# Editing a minibinder against PTS glucose transporter subunit IIA from Xylanimonas

Target sequence: MHHPPAGGGGRPRSRGREGAQGRRGHRRHAGGLGRAGHRGHRGRHPGLGHRGPALTGRLAVVAPVAGTVIPLAEIPDPVFSAGLVGPGSAVAPDPAAGGRAVAPVTGTVVKLHPHAYVVAAPDGRGVLVHLGIDTVQLHGEGFELHVAEGDTVEAGQHLVTWDPAAVRSGGRSPVVPVVALDAAADALDDVAAVGTALTTTDVLFSVAPR

Starting binder sequence: MSERRRRIRRRLDRFERRFRRQLRRIMRENGLYNPNSRKNRRAIEDMYFYMYIVREFLLQRLNA

Computed backbone of the complex, before any changes:
């Protein structure tokens, strides 16, 4: 018996605000470290003088779960496999590795659902991680969040505990798409070879400089 | 108002139009064209969730 999606279906997520609001209250953390005090000019103000955007560096994206690389085209979801969300790769979770899902890049958690999250690097490039296929239908059951929207995270930091084996035994694929948002189809470098076993410290792919 | 915000809005509009067009193609190719099926409606709703995620991401960049 299928249930409606757990609020993914266009519902305003106004409830998510309380987590981010109660956690910080200030935006000056980047400025607290002196050398990080250049936050004001990480490229967002330089529209002055009509210069083009600053070049971005290569962005390494680590595997958000330990497992085996599968190609984007083999994800059992036609929207991901057709590349409609963006270019990327996928990981079939290692059954022996448990249910640890981590940040794919260092940055800010800009969107957080139990089964899917987006982390944006400081230069604004976003990476979507989706835990399993059709898992929005689980309405958060079996997923435990360890962070909130707005939190700063490091690549490899534990964000979500979930249970890929339970997802599979419940009749859904536990495959994890990993997609570079707002990226050209040819923007990926260093894509880990299909069939490679990765840990959450291994690079799954990189996003080329812009 | 600002040129940056206008560029992002145009990107949102192009993304949404492209997404809807490609989604119709995907629905046809995967036999999801009958909306009277509960399975098909749920699959379609899940696909729109992905568009929502990308839209929210782009909107947050407007506020940065």
């Amino acid at each position: 018996m299928h249930h409606p999606p757990a609020g993914g279906g266009g519902r305003p997520r106004s409830r998510g605000r309380e987590g981010a609001q109660g956690r910080r209250g200030h935006r000056r953390h980047a400025g607290g470290l002196g050398r990080a005090g250049h936050r004001g000019h990480r490229g967002r103000h330089p529209g002055l003088g009509h210069r083009g955007p600053a070049l971005t560096g290569r962005l390494a994206v680590v595997a958000p779960v330990a497992g085996t690389v599968i190609p984007l085209a083999e994800i059992p979801d036609p929207v991901f496999s057709a590349g409609l969300v963006g270019p990327g790769s996928a990981v079939a979770p290692d059954p022996a590795a448990g249910g640890r899902a981590v940040a794919p890049v260092t940055g800010t958690v800009v969107k957080l659902h139990p089964h899917a999250y987006v982390v944006a690097a400081p230069d604004g490039r976003g990476v979507l991680v989706h835990l399993g296929i059709d898992t929005v239908q689980l309405h958060g059951e079996g997923f435990e969040l360890h962070v909130a929207e707005g939190d700063t995270v490091e690549a490899g930091q534990h964000l979500v505990t979930w249970d890929p084996a339970a997802v599979r035994s419940g009749g859904r694929s536990p495959v994890v798409p990993v997609v570079a948002l707002d990226a050209a189809a040819d923007a990926l470098d260093d894509v880990a070879a299909v069939g490679t076993a990765l840990t959450t410290t291994d690079v799954l792919f990189s996003v080329a400089p812009r | 108002m600002s040129e940056r915000r206008r560029r992002i809005r145009r990107r949102l509009d192009r993304f949404e139009r492209r997404f809807r067009r490609q989604l119709r193609r995907i629905m046809r190719e995967n036999g999801l064209y009958n909306p009277n099926s509960r399975k098909n409606r749920r699959a379609i709703e899940d696909m729109y969730f992905y568009m929502y995620i990308v839209r929210e991401f782009l909107l947050q960049r407007l506020n940065a």

All structures and binding effects described here came from computation, not experiment.

## Round 1

With p.Leu23Phe/p.Arg42Asn, the design ranked about level with the starting binder, which remained the reference. In helix 1, Leu23 had only grazed target Val79 and Leu84, whereas Phe23 rested against Val79. In helix 2, Asn42 met target Gln137, where the arginine had lacked a stable partner. The pose shifted, and the added contacts brought no net benefit.

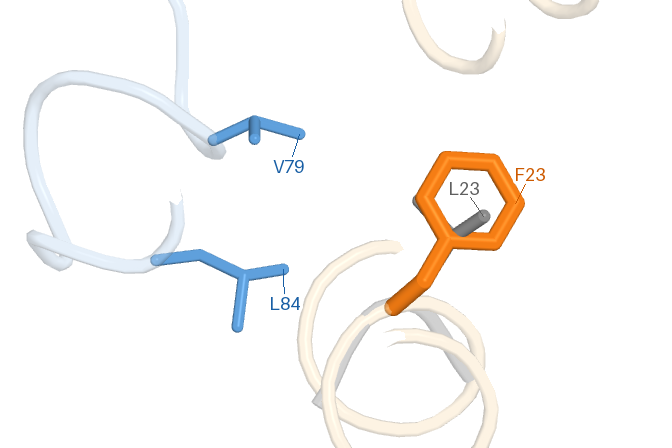
The p.Leu23Phe edit near target Val79 and Leu84, with the old binder laid onto the new pose, the old side chain gray, the new one orange and target residues blue. These views use one predicted model apiece and draw its polar contacts as dashes; the text counts only contacts that most of the models share.

## Round 2

The edits p.Asn30Phe/p.Val54Trp ranked far lower, and no reliable binding pose emerged. Asn30 in helix 1 had lightly brushed target Pro78, as Val54 in helix 2 had brushed target Val85 and Leu181. Light contact need not mean spare room, and either aromatic replacement may have been too bulky.

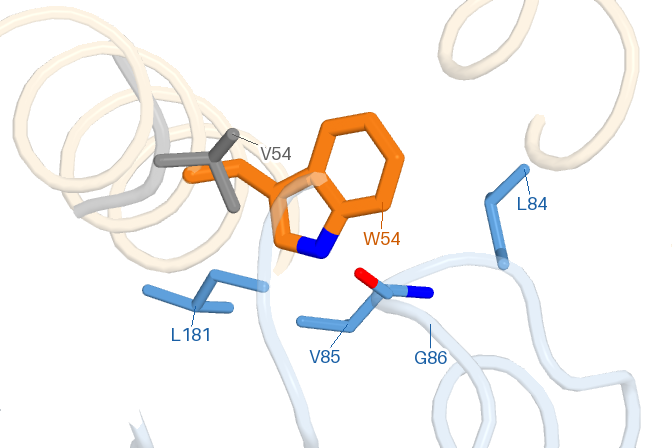
The p.Val54Trp edit laid onto the earlier design's pose, near target Leu84, Val85, Gly86 and Leu181.

## Round 3

After p.Phe49Ser/p.Tyr50Leu, both in helix 2, the modelled interaction got stronger, and this design became the reference. Phe49 had lain against target His113 and His115, while Ser49 made no lasting contact. Leu50 kept the tyrosine's hydrophobic partners, target Val79, Phe80 and Val85, but gave up the contact with target His130 and the hydrogen bond to target Asp77.

Elsewhere, binder Arg42 reached target Gln137 and binder Ile53 left target Leu128. Smaller side chains may have let the helix sit more comfortably, although this round could not separate the two edits.

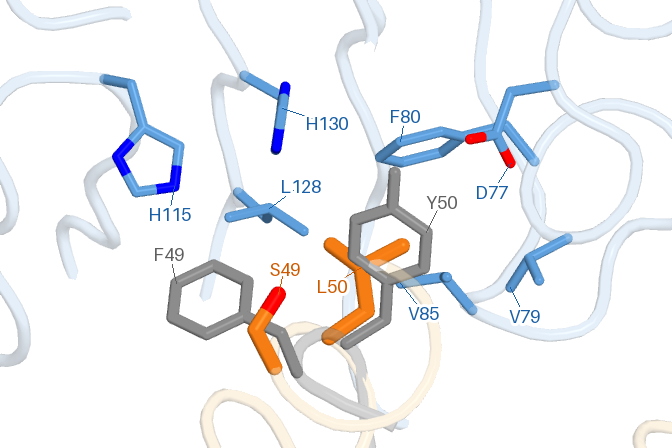
The p.Phe49Ser/p.Tyr50Leu edits, with target Asp77, Val79, Phe80, Val85, His115, Leu128 and His130.

## Round 4

Combining p.Ile26Glu/p.Phe57Asn sent the design far down the ranking and left it without a dependable pose. Ile26 in helix 1 had touched target Pro78 and Leu84, and Phe57 in helix 2 had covered target Gly126 and Leu181. A small amide would probably cover that surface poorly, and a glutamate might be repelled by the target's acidic residues. Either could have been responsible.

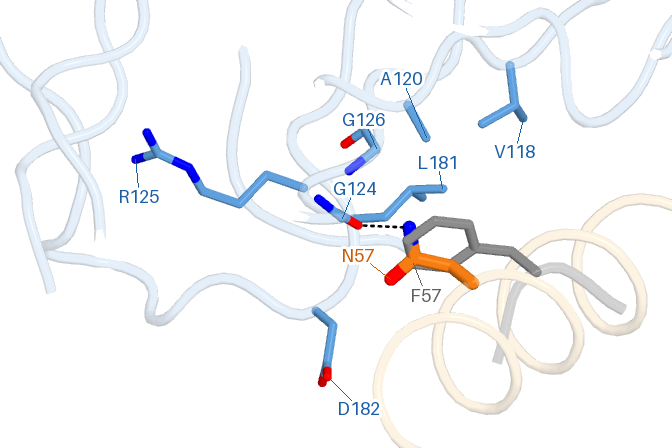
The p.Phe57Asn edit, with target Val118, Ala120, Gly126, Leu181 and Asp182.

## Round 5

On its own, p.Ile26Arg strengthened the modelled interaction and was carried forward. Arg26 merely skimmed target Pro78, giving up the isoleucine's closer fit against Pro78 and Leu84. As the pose shifted, binder Arg11 exchanged its salt bridge with target Asp182 for a hydrogen bond to the backbone of target Leu84. Binder Arg7 met target Arg210 despite their like charges, while binder Phe19 and Arg42 lost contacts.

These changes did not clearly explain the gain, though a positive charge may have suited a region of the target bearing Asp77 and Asp134.

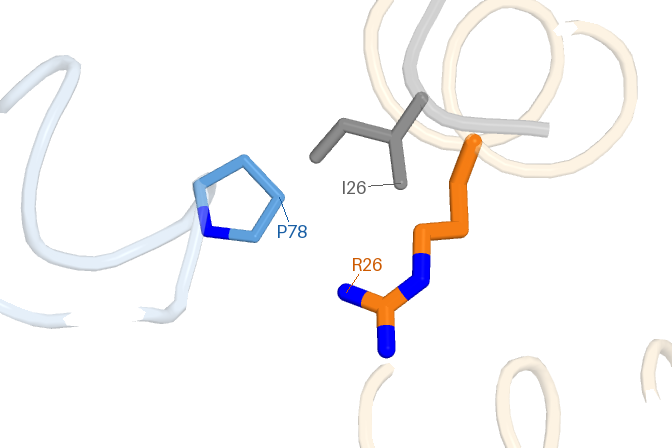
The p.Ile26Arg edit beside target Pro78, with the old binder laid onto the new pose.

## Round 6

The variant p.Tyr48Asp/p.Ala64Gln ranked far below the reference. Neither position 48 in helix 2 nor position 64 at the binder's tail held a stable target contact, before or after. The pose nevertheless moved. Binder Arg26 gained a salt bridge to target Asp77, while binder Arg11 lost its bond to the target Leu84 backbone and binder Val54 left target Val85. The effect was presumably indirect, perhaps because aspartate supports helices poorly.

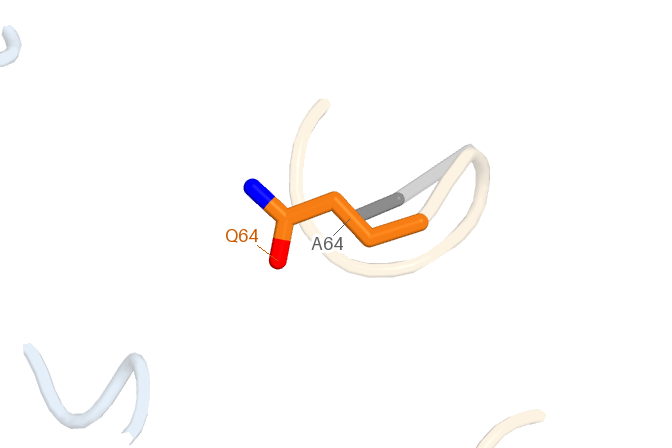
The p.Ala64Gln edit, with no target residue close enough to be drawn.

## Round 7

With p.Leu23Arg/p.Arg41Glu, the design ranked higher and took over as the reference. Leu23 had by then no regular target partner, but Arg23 formed a salt bridge with target Asp77 and lay against target Val79. Arginine can serve both roles, with a charged tip on a long aliphatic stem. Position 41 in helix 2 had no steady contact in either form.

In the shifted pose, binder Phe15 met target Val85, binder Phe19 met target Val79, and binder Arg26 paired with target Asp134. Binder Asp46 also escaped the like charge of that aspartate. Arg23 offered the more visible explanation, but a contribution from Glu41 could not be excluded.

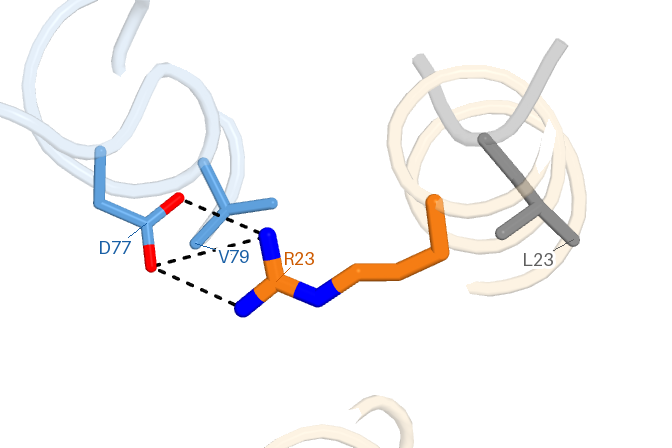
The p.Leu23Arg edit, with target Asp77 and Val79.

## Round 8

The modelled interaction became much weaker with p.Glu45Asp/p.Ala64Gln. Neither position 45 in helix 2 nor the tail engaged the target, before or after. Binder Phe57 picked up target Val110, but binder Arg11 lost its hydrogen bonds to the backbone of target Val85 and Leu181, and binder Arg23 slipped off target Val79. As in round 6, a new helical aspartate came together with Gln64, and the contacts could not show which mattered.

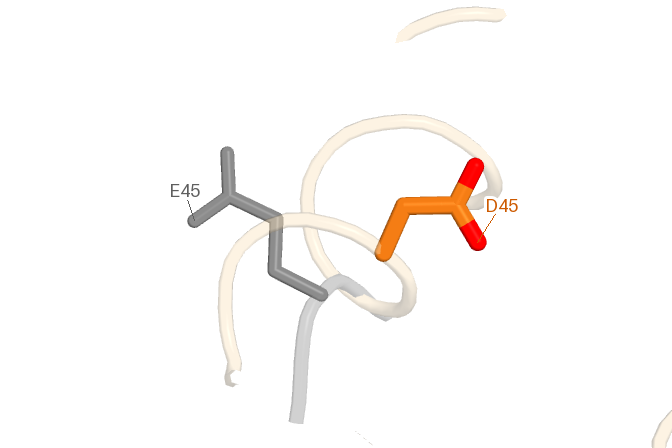
The p.Glu45Asp edit, with no target residue near enough to appear.

## Round 9

Introducing p.Gln22Met/p.Phe57Trp lowered the ranking sharply. In helix 1, Met22 added target Pro78 and Leu84 to the glutamine's contact with Val79. Trp57 kept the phenylalanine's partners, target Val118, Gly126 and Leu181, and spread to target Val110, Ala120, Arg125 and Asp182.

However, the pose shifted. Binder Arg23 lost target Asp77 and Val79, binder Phe15 lost target Val85, and binder Asp46 again approached target Asp134. The wider local contact may have come at the expense of the overall fit.

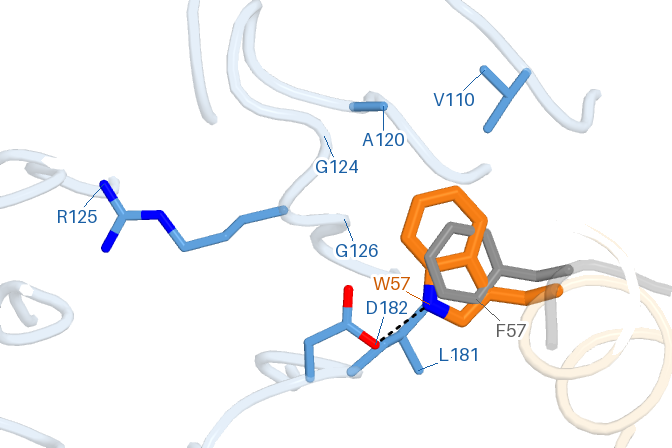
The p.Phe57Trp edit, with target Val110, Ala120, Arg125, Gly126, Leu181 and Asp182.

## Round 10

The pairing p.Ser49Phe/p.Phe57Trp made the modelled interaction far weaker. Ser49 had just reached target Val136, whereas Phe49 pressed against it and against target His113, His115, Ala116 and His130. Trp57 again spread out and this time hydrogen-bonded to target Asp182. Yet binder Phe15 and Arg23 lost the same partners as in round 9, suggesting that extra bulk on helix 2 disturbed the seating of helix 1.

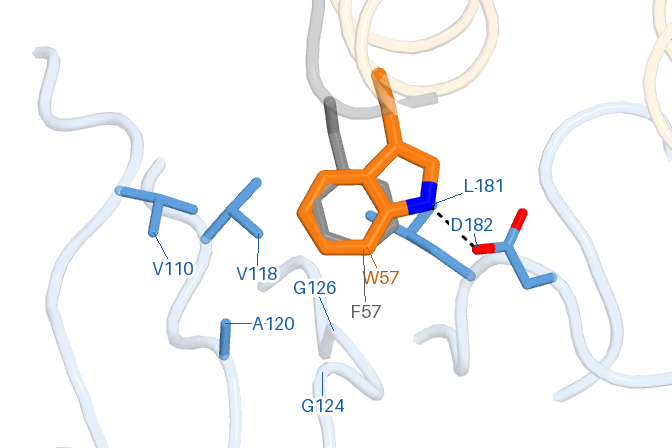
The p.Phe57Trp edit, with target Val110, Val118, Ala120, Gly126, Leu181 and Asp182.

## Round 11

A much lower ranking followed p.Arg18Gln/p.Ser49Phe. Gln18 in helix 1 preserved the arginine's contact with target Leu84, and Phe49 reached beyond the serine to target His113, His115 and Ala116. Binder Phe15 and Phe19 came away from target Val85 and Val79, respectively, and the salt bridge from binder Arg23 broke. Binder Asp46 ended up near target Asp77 and Asp134, probably an unfavorable setting for a carboxylate.

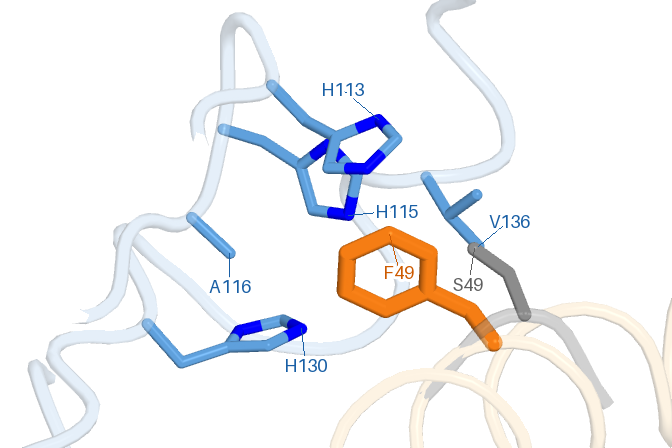
The p.Ser49Phe edit, with target His113, His115, Ala116, His130 and Val136.

## Round 12

The design carrying p.Asp46Glu/p.Tyr48Asp ranked lower than the reference. Asp46 in helix 2 had nestled against target Val136, Gln137 and His139, hydrogen-bonding to the histidine. The longer Glu46 bonded instead to target His130 and the backbone of target Asp134, Thr135 and Val136, bringing its charge close to that of Asp134. Position 48 still had no steady partner.

The pose shifted, with losses at binder Phe15, Phe19 and Arg23. Repulsion and this reseating may have outweighed the new hydrogen bonds, though the role of Asp48 was unresolved.

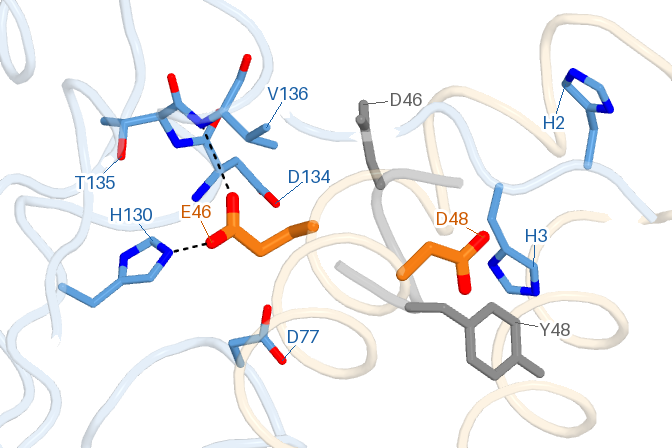
The p.Asp46Glu/p.Tyr48Asp edits, with the old binder laid onto the new pose, near target Asp77, His130, Asp134, Thr135 and Val136.

## Round 13

Under p.Ser49Phe/p.Gln60Tyr, the modelled interaction weakened greatly. Phe49 again reached the target's histidine cluster, which the serine had left alone. Late in helix 2, Tyr60 lay against target Val110 and Ala120, where the glutamine had only brushed Val110. Binder Arg11 gained a salt bridge to target Asp182 but lost its bond to the target Leu181 backbone, and binder Phe15 and Phe19 lost their valine partners. The tyrosine's own effect was not isolated.

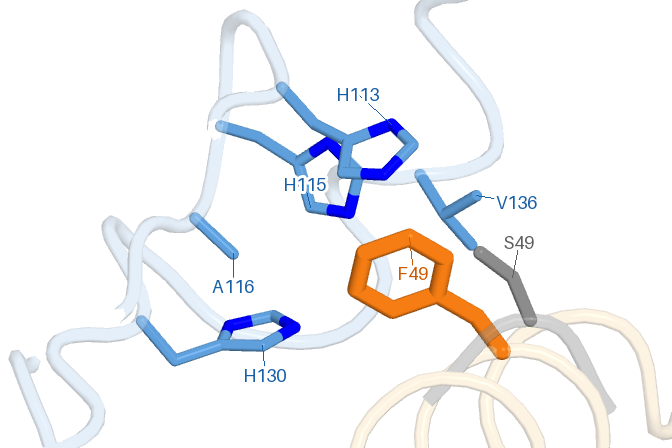
The p.Ser49Phe edit among target His113, His115, Ala116, His130 and Val136.

## Round 14

The single edit p.Ser49Phe ranked far lower. Replacing the serine's faint touch on target Val136, the ring contacted target His113, His115, Ala116, His130 and Val136. Meanwhile binder Phe15 lost target Val85, binder Phe19 lost target Val79, and binder Arg23 lost its salt bridge to target Asp77.

The ring plausibly acted as a wedge that unsettled helix 1. This edit alone could therefore account for the drops in rounds 10, 11 and 13, and it suggested that Ser49 had contributed to the gain in round 3.

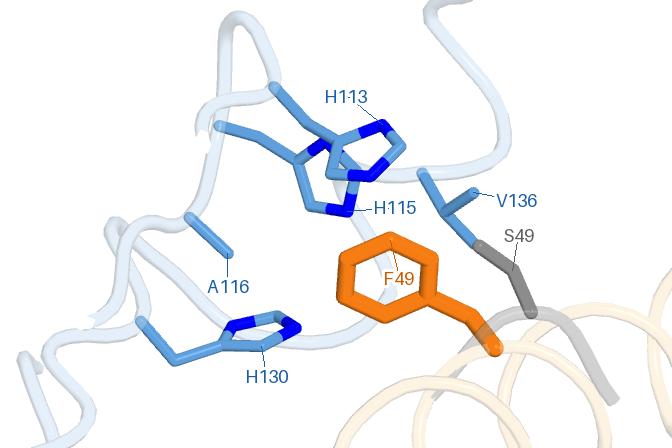
The p.Ser49Phe edit, shown with target His113, His115, Ala116, His130 and Val136.

## Round 15

With p.Phe15Lys, the ranking fell steeply and the binder could not be placed with confidence. Phe15 in helix 1 had rested on target Leu84 and Val85, a hydrophobic stretch of loop. A flexible, charged lysine was probably a poor cover for that surface, and it may also have disrupted packing between the binder's helices.

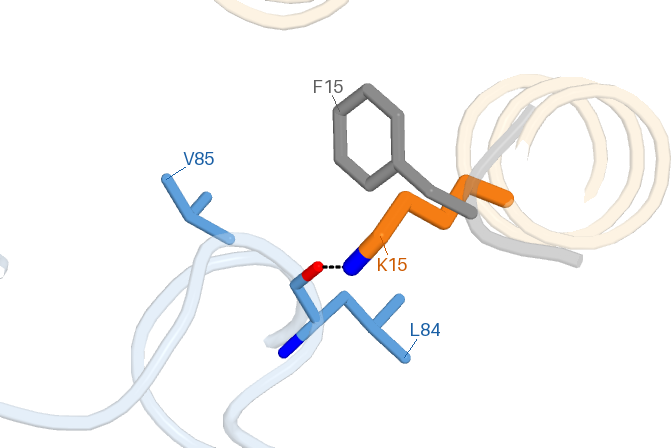
The p.Phe15Lys edit, with target Leu84 and Val85.

## Round 16

The edits p.Glu45Asp/p.Asp46Glu gave a much weaker modelled interaction. Asp45 skimmed target Val136 and Gln137, which the glutamate had not steadily reached. Glu46 again traded the aspartate's bond to target His139 for bonds to target His130 and the backbone from Asp134 to Val136, now close to the like charges of both target Asp77 and Asp134. Binder Phe15, Phe19 and Arg23 again lost contacts. Charge repulsion fitted both Glu46 variants, although neither tested it alone.

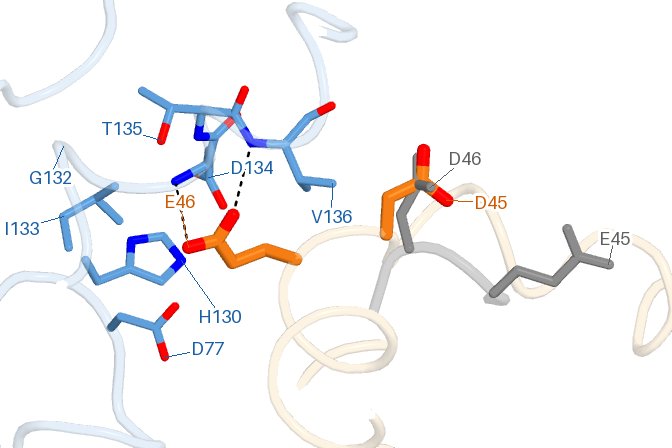
The p.Asp46Glu/p.Glu45Asp edits, with the old binder laid onto the new pose, near target Asp77, His130, Asp134, Thr135 and Val136.

## Round 17

The variant p.Arg18Gln/p.Phe57Leu placed far lower in the ranking. Gln18 retained the contact with target Leu84. Leu57 touched target Val110 and Val118 but lost the phenylalanine's reach to target Gly126 and Leu181. Nearby, binder Val54 left target Leu181, binder Leu58 left target Asp182, and binder Arg61 lost its hydrogen bond to the backbone of target Asp123. Leucine may have been too small to seat this end of helix 2, though the lost charge at binder position 18 could also have mattered.

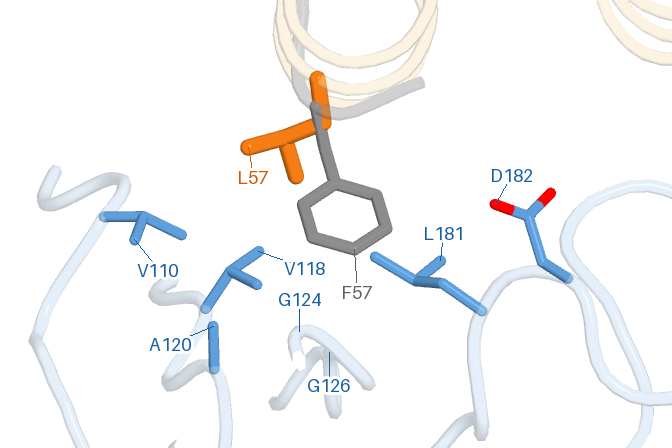
The p.Phe57Leu edit, with target Val110, Val118, Ala120, Gly126, Leu181 and Asp182.

## The final design

The best design was the reference from round 7, carrying p.Leu23Arg/p.Ile26Arg/p.Arg41Glu/p.Phe49Ser/p.Tyr50Leu. It ranked far higher than the starting binder, and its interface was predicted with confidence.

Final binder sequence: MSERRRRIRRRLDRFERRFRRQRRRRMRENGLYNPNSRKNERAIEDMYSLMYIVREFLLQRLNA

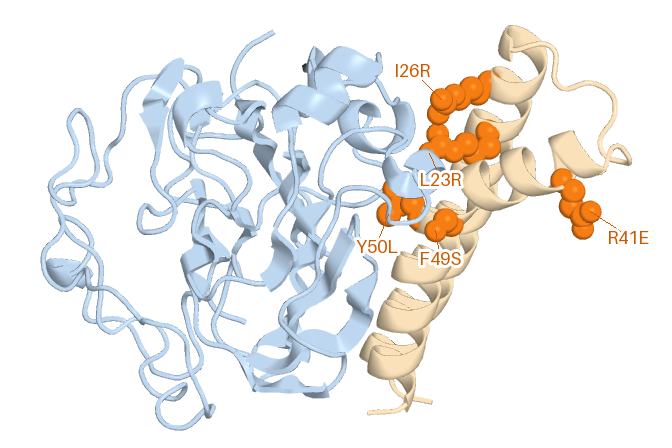
The whole final complex, with the target pale blue, the binder pale orange and side chains that differ from the start as orange spheres.

## What the predictions favored for this target

On helix 1, the predictions favored hydrophobic cover flanked by arginines. Binder Phe15 lay on target Leu84 and Val85, and binder Phe19 on target Val79. Binder Arg23 and Arg26 paired with target Asp77 and Asp134, respectively, while binder Arg11 bonded to the backbone of target Val85 and Leu181.

On helix 2, they favored closely matched sizes: a small serine at position 49, leucine at 50 against target Phe80, and a short aspartate at 46 bonded to target His139. Phenylalanine at 57, over target Val118, Gly126 and Leu181, outranked every variant that replaced it, although each included another edit. Binder Glu56 and Arg61 added salt bridges to target Lys111 and Asp182, respectively.

The clearest things to avoid were phenylalanine at binder position 49 and lysine at 15. Evidence from paired edits also argued against glutamate at 46, large aromatics at 30 or 54, and new aspartates in helix 2. Added local contacts repeatedly accompanied a weaker modelled interaction when binder Phe15, Phe19 or Arg23 lost its hold, so the predictions favored keeping both helices seated together.